# Minibinder mutants against a Salinigranum MYM-type domain-containing protein

The target is the MYM-type domain-containing protein from Salinigranum, or possibly one domain of it.

Target sequence: MSHTKRHVSRPRPGPDWVVHDVRAYAYWRAGVDDCANCGVDVALDDDHYGMELLRHRPTTGKLGLERERFVFCSEECVDAWSH

Starting binder sequence: SPEEEELKRILLRLLREFLNSEEGRRFLRDMKREIEEYGPDEEYLKEELGSLFQNFLNKEYGLTASEARRARKIFDKYVDEFMAIFEEYVREVQ

A model of the two together, with the target as the first chain:
């Protein structure tokens, strides 16, 4: 039995990641992802929240800019995770 | 097909409407800054434009899931034409 995959909050990125955009979506794409705060399934083609974080790392080679995207089932989960 | 061409023309017009909106102008300013500092990431720009445009269409026009899927297929199929409009707007944004 795996204890880690089904109910794990995603760890916060380190302090060099800056929140760039937080947005309520009516649609992003087909598919399902886990709420970053609580782990429940989030349908990406229905109402949800998305957050994009950016980090500048000159050593990455990807134009020096890295992106991470997280989804949330609710504004409350955005707020709880953002602390 | 003639139906597909008509939908494409409608979607190209609606893309201009999105890019003139406050949300669209914010996206343009953010991307212009990133392009100037880091150069264009074409795959990211295509993906992000497509998702934000779809979100605009869904919010403004209340698309059903079927309509949303069809619009996204047209965007993906003709992505270079949609990107040409984006590139026009990113040059002009303040």
């Amino acid at each position: 039995m795996s204890h880690t995959k089904r109910h794990v909050s995603r760890p916060r990125p380190g302090p060099d990641w800056v929140v760039h955009d937080v947005r309520a979506y009516a649609y992003w794409r087909a598919g399902v992802d886990d709420c970053a705060n609580c782990g429940v399934d989030v349908a990406l083609d229905d109402d949800h929240y998305g957050m994009e974080l950016l980090r500048h790392r000159p050593t990455t080679g990807k134009l020096g800019l890295e992106r991470e995207r997280f989804v949330f089932c609710s504004e409350e989960c955005v707020d709880a995770w953002s602390h | 097909s003639p139906e597909e061409e008509e939908l494409k023309r409608i979607l190209l017009r609606l893309l201009r409407e999105f890019l003139n909106s406050e949300e669209g102008r914010r996206f343009l300013r953010d991307m212009k800054r990133e392009i100037e500092e880091y150069g264009p990431d074409e795959e990211y720009l295509k993906e992000e434009l497509g998702s934000l445009f779809q979100n605009f269409l869904n919010k403004e026009y209340g698309l059903t899931a079927s309509e949303a899927r069809r619009a996204r297929k047209i965007f993906d199929k003709y992505v270079d034409e949609f990107m040409a409009i984006f590139e026009e707007y990113v040059r002009e944004v303040q």

All structures and outcomes here are computed predictions, untested by experiment.

## Mutant 1: p.Asn58Val

Valine replaces Asn58 in binder helix 3. The starting design has no reliable placement on the target, so the asparagine's contacts are unknown. Carrying p.Asn58Val, the binder is predicted to bind far better.

Val58 rests against target loop residues Ala26 and Tyr27, which probably suit a small hydrophobic group better than a polar amide. This mutant becomes the parent sequence.

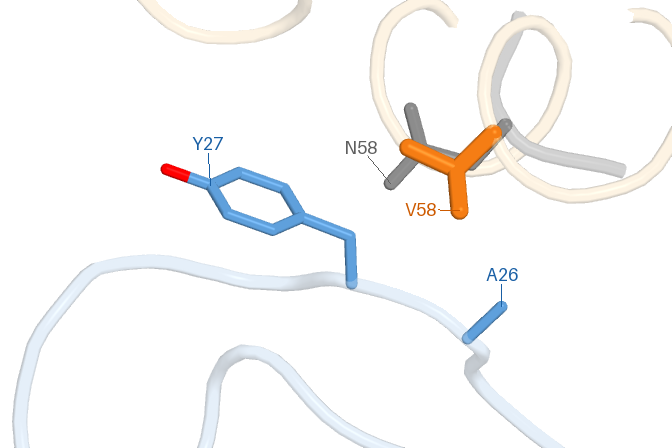
p.Asn58Val beside target Ala26 and Tyr27, with the old side chain gray, the new one orange and target residues blue. Dashes in these pictures mark polar contacts in a single prediction; the description keeps to bonds found in a majority of the models.

## Mutant 2: p.Gln54Val + p.Arg72Ala

Binder Gln54 in helix 3 lies against target Tyr27, while Arg72 in helix 4 has no consistent partner. Modeled together, their replacements appear to enhance binding.

Val54 keeps the Tyr27 contact and Ala72 grazes that residue. Elsewhere, binder Tyr38, Tyr44 and Ser51 gain hydrogen bonds to target His56, Arg67 and the Trp28 backbone, respectively, though some packing is lost. Less polar surroundings may suit Tyr27, but neither mutation can be credited alone. Both enter the parent sequence.

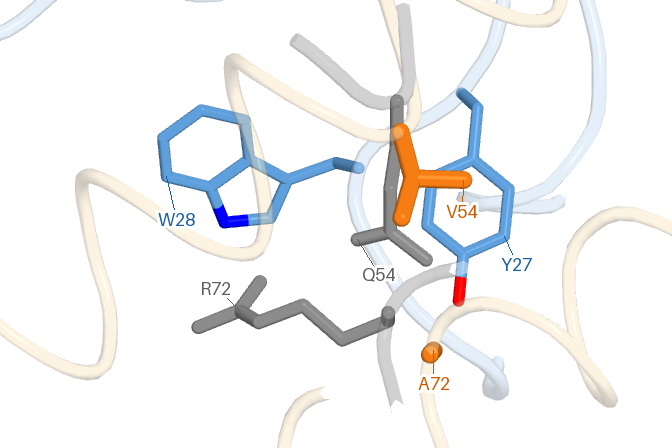
p.Gln54Val + p.Arg72Ala with target Tyr27 and Trp28.

## Mutant 3: p.Ala65Ser

Binder Ala65, in helix 4, just brushes target Asp45. Changing it to serine leaves the predicted interaction about the same.

Ser65 is equally peripheral, so its hydroxyl probably adds little. Binder Tyr38 picks up contact with target Leu63, without evident benefit. The parent sequence stays.

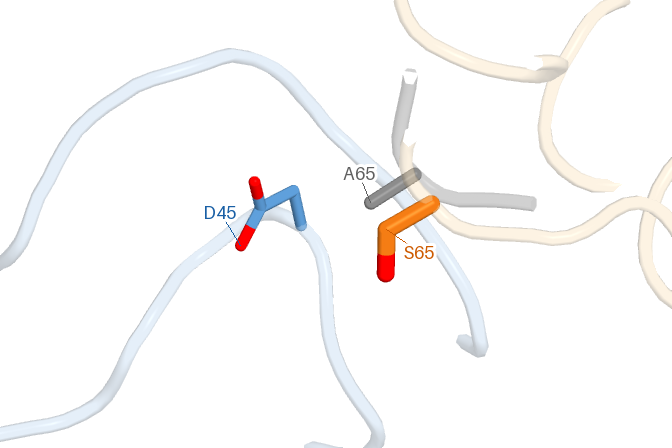
p.Ala65Ser with target Asp45.

## Mutant 4: p.Val58Trp

Binder Val58 sits against target Ala26. With tryptophan there, the binder is expected to bind far worse than the parent sequence.

No reliable binding arrangement remains. The site seems to favor a compact hydrophobic residue, with too little room for an indole. Val58 is kept.

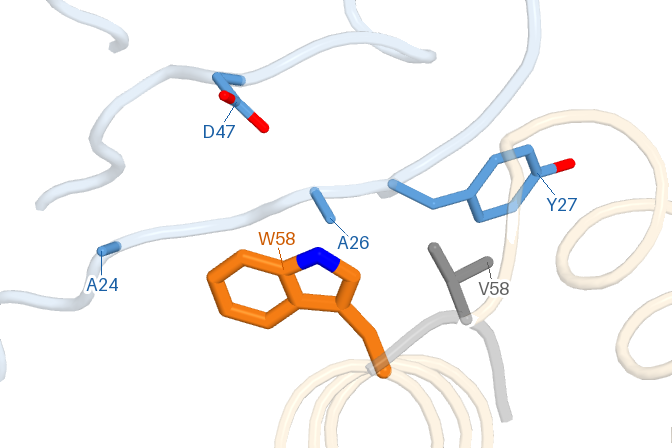
p.Val58Trp with target Ala24, Ala26, Tyr27 and Asp47.

## Mutant 5: p.Ser51Asn + p.Asn55Gln

In binder helix 3, Ser51 touches target Trp28 and hydrogen-bonds to its backbone. Binder Asn55 lies against target Tyr25 and bonds to the backbone of Ala26 and Tyr27. Lengthening both side chains appears to impair modeled binding severely.

The binder cannot be placed with confidence. Backbone hydrogen bonds need precise geometry, which longer side chains may spoil, although this pair does not separate the effects. Neither mutation is kept.

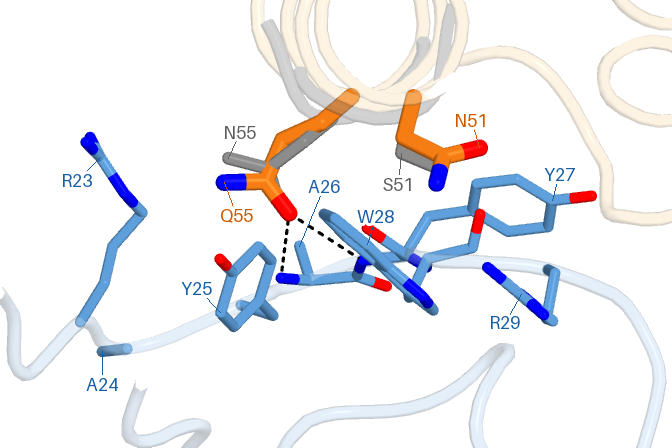
p.Ser51Asn + p.Asn55Gln with target residues Arg23 through Arg29.

## Mutant 6: p.Ala68Arg

Binder Ala68, in helix 4, nestles against target Tyr27. Arginine here weakens the predicted interaction.

Arg68 forms salt bridges with target Asp46 and Asp47, touches Ala26 and bonds to its backbone. However, binder Tyr44 and Lys59 lose hydrogen bonds, and binder Glu48 leaves target Trp28 and nears the like-charged Asp21. Accommodating the long side chain may cost more than the new contacts return. Ala68 stays.

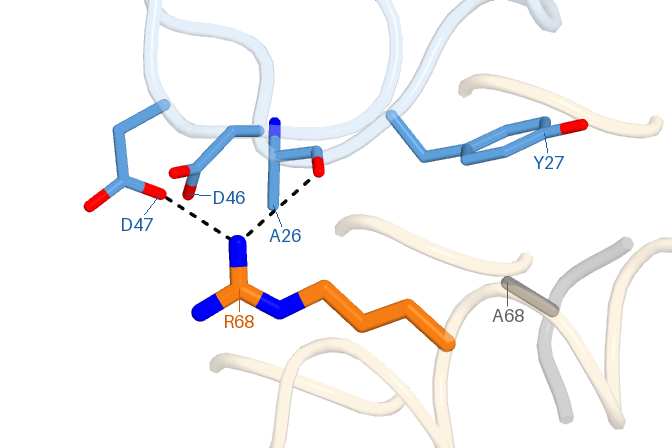
p.Ala68Arg with target Ala26, Tyr27, Asp46 and Asp47.

## Mutant 7: p.Asp30Ser + p.Glu34Trp

In binder helix 2, Asp30 skims target His20, while Glu34 contacts target Leu65 and forms a salt bridge with Arg67. Carrying both mutations, the binder is predicted to bind far worse than the parent sequence.

Its placement becomes uncertain. Losing the salt bridge or adding a bulky ring could be responsible, but a contribution from Ser30 cannot be excluded. The pair is dropped.

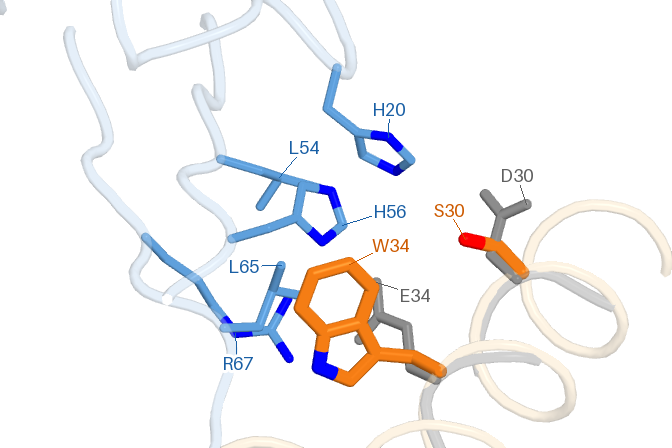
p.Asp30Ser + p.Glu34Trp laid onto the parent's pose, with target His20, Leu65 and Arg67.

## Mutant 8: p.Asp30Tyr

Binder Asp30, in marginal contact with target His20, now changes alone. The modeled tyrosine appears to leave binding essentially unaffected.

Tyr30 leans on His20 and hydrogen-bonds to target Arg67, while binder Tyr44 loses its bond to that arginine. Gain and loss may cancel. The parent sequence stands.

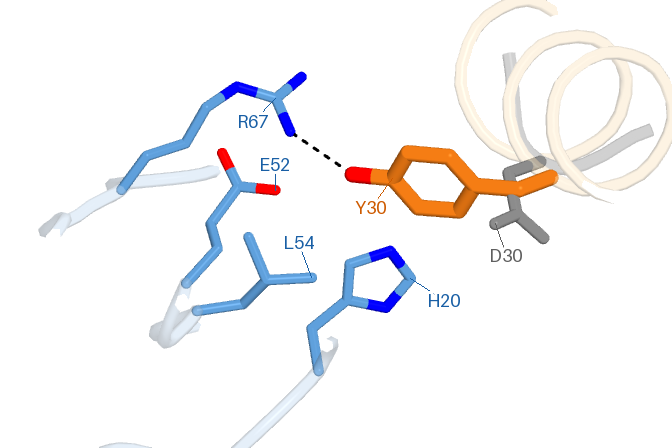
p.Asp30Tyr with target His20, Glu52, Leu54 and Arg67.

## Mutant 9: p.Ser51Met + p.Asn55Val

Hydrophobic residues replace binder Ser51 and Asn55, which bond to the target backbone from Ala26 to Trp28. Together they greatly weaken the computed interaction.

No dependable pose emerges. Neither new side chain can supply those hydrogen bonds, a likely cause, though each mutation's share is unknown. Both are discarded.

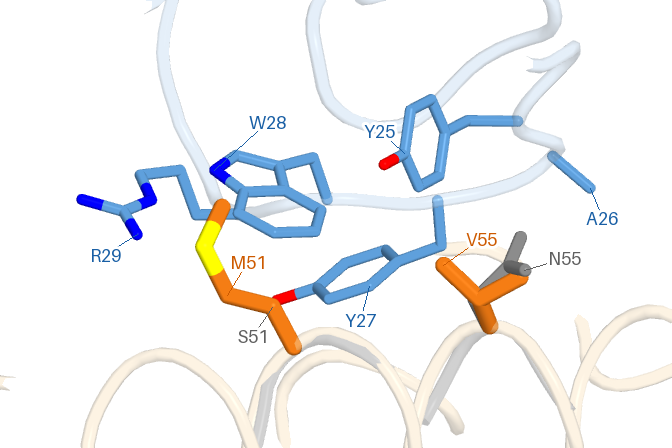
p.Ser51Met + p.Asn55Val laid onto the parent's pose, with target Tyr25 through Arg29.

## Mutant 10: p.Tyr38Met + p.Asn55Gly

Binder Tyr38, in helix 2, covers target His56, Gly64 and Leu65 and hydrogen-bonds to His56. Binder Asn55 holds the target stretch from Tyr25 to Tyr27. With both replaced, the binder is expected to bind far worse.

The pose shifts: Met38 meets target Leu54, Gly55 scarcely reaches Ala26 and Tyr27, and helix 2 changes partners. Removing two anchors together plausibly lets the binder slide. The parent sequence is retained.

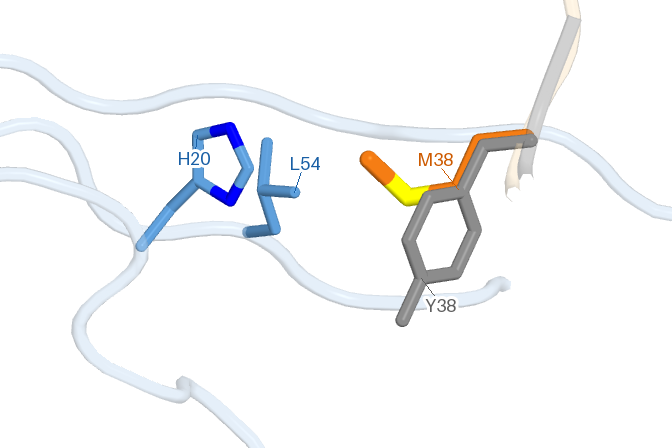
p.Tyr38Met with target His20 and Leu54, the parent binder laid onto the new pose.

## Mutant 11: p.Ser51Tyr + p.Arg69Phe

Binder Ser51 bonds to the target's Trp28 backbone, and binder Arg69, in helix 4, forms a salt bridge with target Asp45. Aromatic residues modeled at both positions appear to impair binding severely.

The binder has no trustworthy placement. Tyrosine may crowd the loop and phenylalanine cannot pair with a charge, but these effects are not separated here. Neither mutation is carried forward.

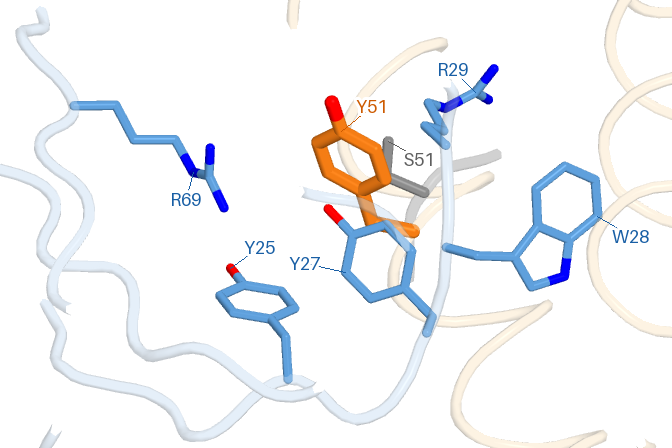
p.Ser51Tyr with target Tyr25, Tyr27, Trp28 and Arg29.

## Mutant 12: p.Asn55Gln

Binder Asn55, which touches target Tyr25 and bonds to the Ala26 and Tyr27 backbone, gains one methylene. This alone greatly weakens the predicted interaction.

No convincing pose remains. Glutamine retains the amide, so the likely problem is its reach. This mutation could by itself account for mutant 5. Asn55 stays.

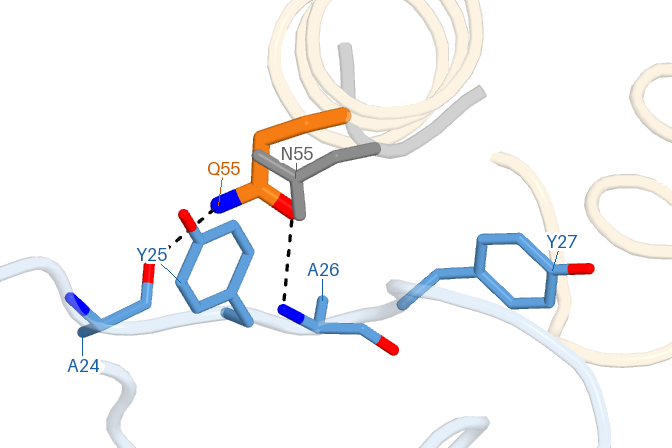
p.Asn55Gln with target Ala24 through Tyr27.

## Mutant 13: p.Met31Lys

Binder Met31, in helix 2, makes no lasting target contact. Carrying p.Met31Lys, the binder is predicted to bind better than the parent sequence.

Lys31 sits near target Arg67, a normally unfavorable pairing of like charges. Binder Asn55 gains packing with target Tyr27, while binder Tyr44 loses its bond to Arg67 and Glu48 its contact with target Trp28. These contacts do not explain the improvement. Lys31 joins the parent sequence.

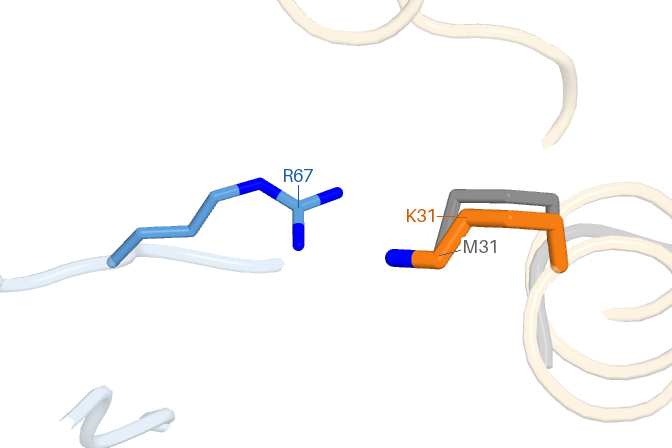
p.Met31Lys with target Arg67.

## Mutant 14: p.Asn55Gln + p.Val58Ile

Binder Asn55 contacts target Tyr25 and Tyr27 and bonds to the loop backbone, while Val58 touches target Ala26. Enlarging both appears to impair modeled binding greatly.

Gln55 keeps the backbone bond to Ala26 but loses the one to Tyr27, and Ile58 only grazes the loop. Binder Ser51 also loses its backbone bond. Given mutant 12, glutamine is the likelier cause, and isoleucine's own effect is unresolved. Both are dropped.

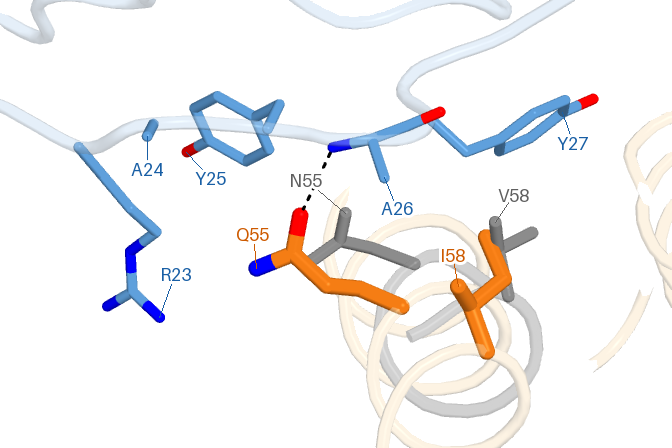
p.Asn55Gln + p.Val58Ile with target Arg23 through Tyr27.

## Mutant 15: p.Tyr38Arg

Binder Tyr38 spans target His56, Gly64 and Leu65. Substituting arginine greatly weakens the computed interaction.

Arg38 still touches His56 and Leu65 but lacks the His56 hydrogen bond and the Gly64 contact. A new salt bridge from binder Glu47 to target Arg29 does not compensate. This patch probably prefers a flat ring to a flexible, charged chain. Tyr38 stays.

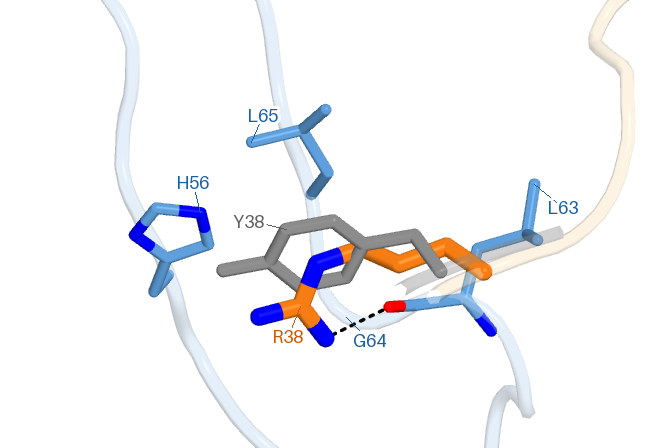
p.Tyr38Arg with target His56, Leu63, Gly64 and Leu65.

## Mutant 16: p.Tyr38Trp + p.Arg69Ser

Binder Tyr38 occupies the same patch, while binder Arg69 touches target Ala30 and pairs with Asp45. Carrying both mutations, the binder is expected to bind much like the parent sequence.

Trp38 covers target His56, Gly64 and Leu65 without the hydrogen bond, and Ser69 has no regular partner. Aromatic packing may matter more than either lost polar contact, although opposing effects could be cancelling. The parent sequence is unchanged.

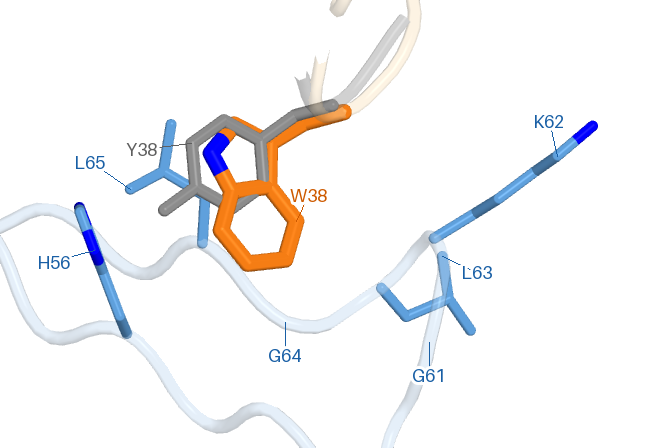
p.Tyr38Trp with target His56 and Gly61 through Leu65.

## The best design and what the predictions favor

The best design is mutant 13, carrying p.Met31Lys + p.Gln54Val + p.Asn58Val + p.Arg72Ala. It has a confidently modeled interface and is predicted to bind far better than the start.

Final sequence: SPEEEELKRILLRLLREFLNSEEGRRFLRDKKREIEEYGPDEEYLKEELGSLFVNFLVKEYGLTASEARRAAKIFDKYVDEFMAIFEEYVREVQ

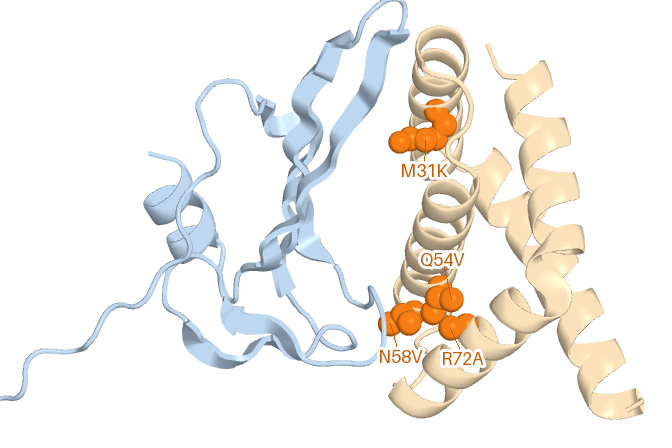
The final complex, with the target pale blue, the binder pale orange and side chains that differ from the start as orange spheres.

The predictions favor a binder whose helix 3 fits closely against target Tyr25 through Trp28. Binder position 55 calls for asparagine to bond to the backbone, and position 58 for a compact hydrophobic residue such as valine. Small, polar Ser51 also looks important, though it is never changed alone. Binder Val54 and Ala68 give target Tyr27 small nonpolar neighbors, with Val54 and Ala72 supported only as a pair.

On binder helix 2, the predictions favor an aromatic residue at 38 and, for unclear reasons, lysine at 31. The salt bridge from Glu34 to target Arg67 is probably worth keeping, while binder positions 30, 65 and perhaps 69 allow some change. The predictions disfavor bulk at 58, arginine at 38 or 68, and disturbing the backbone hydrogen bonds, even by a change as small as asparagine to glutamine.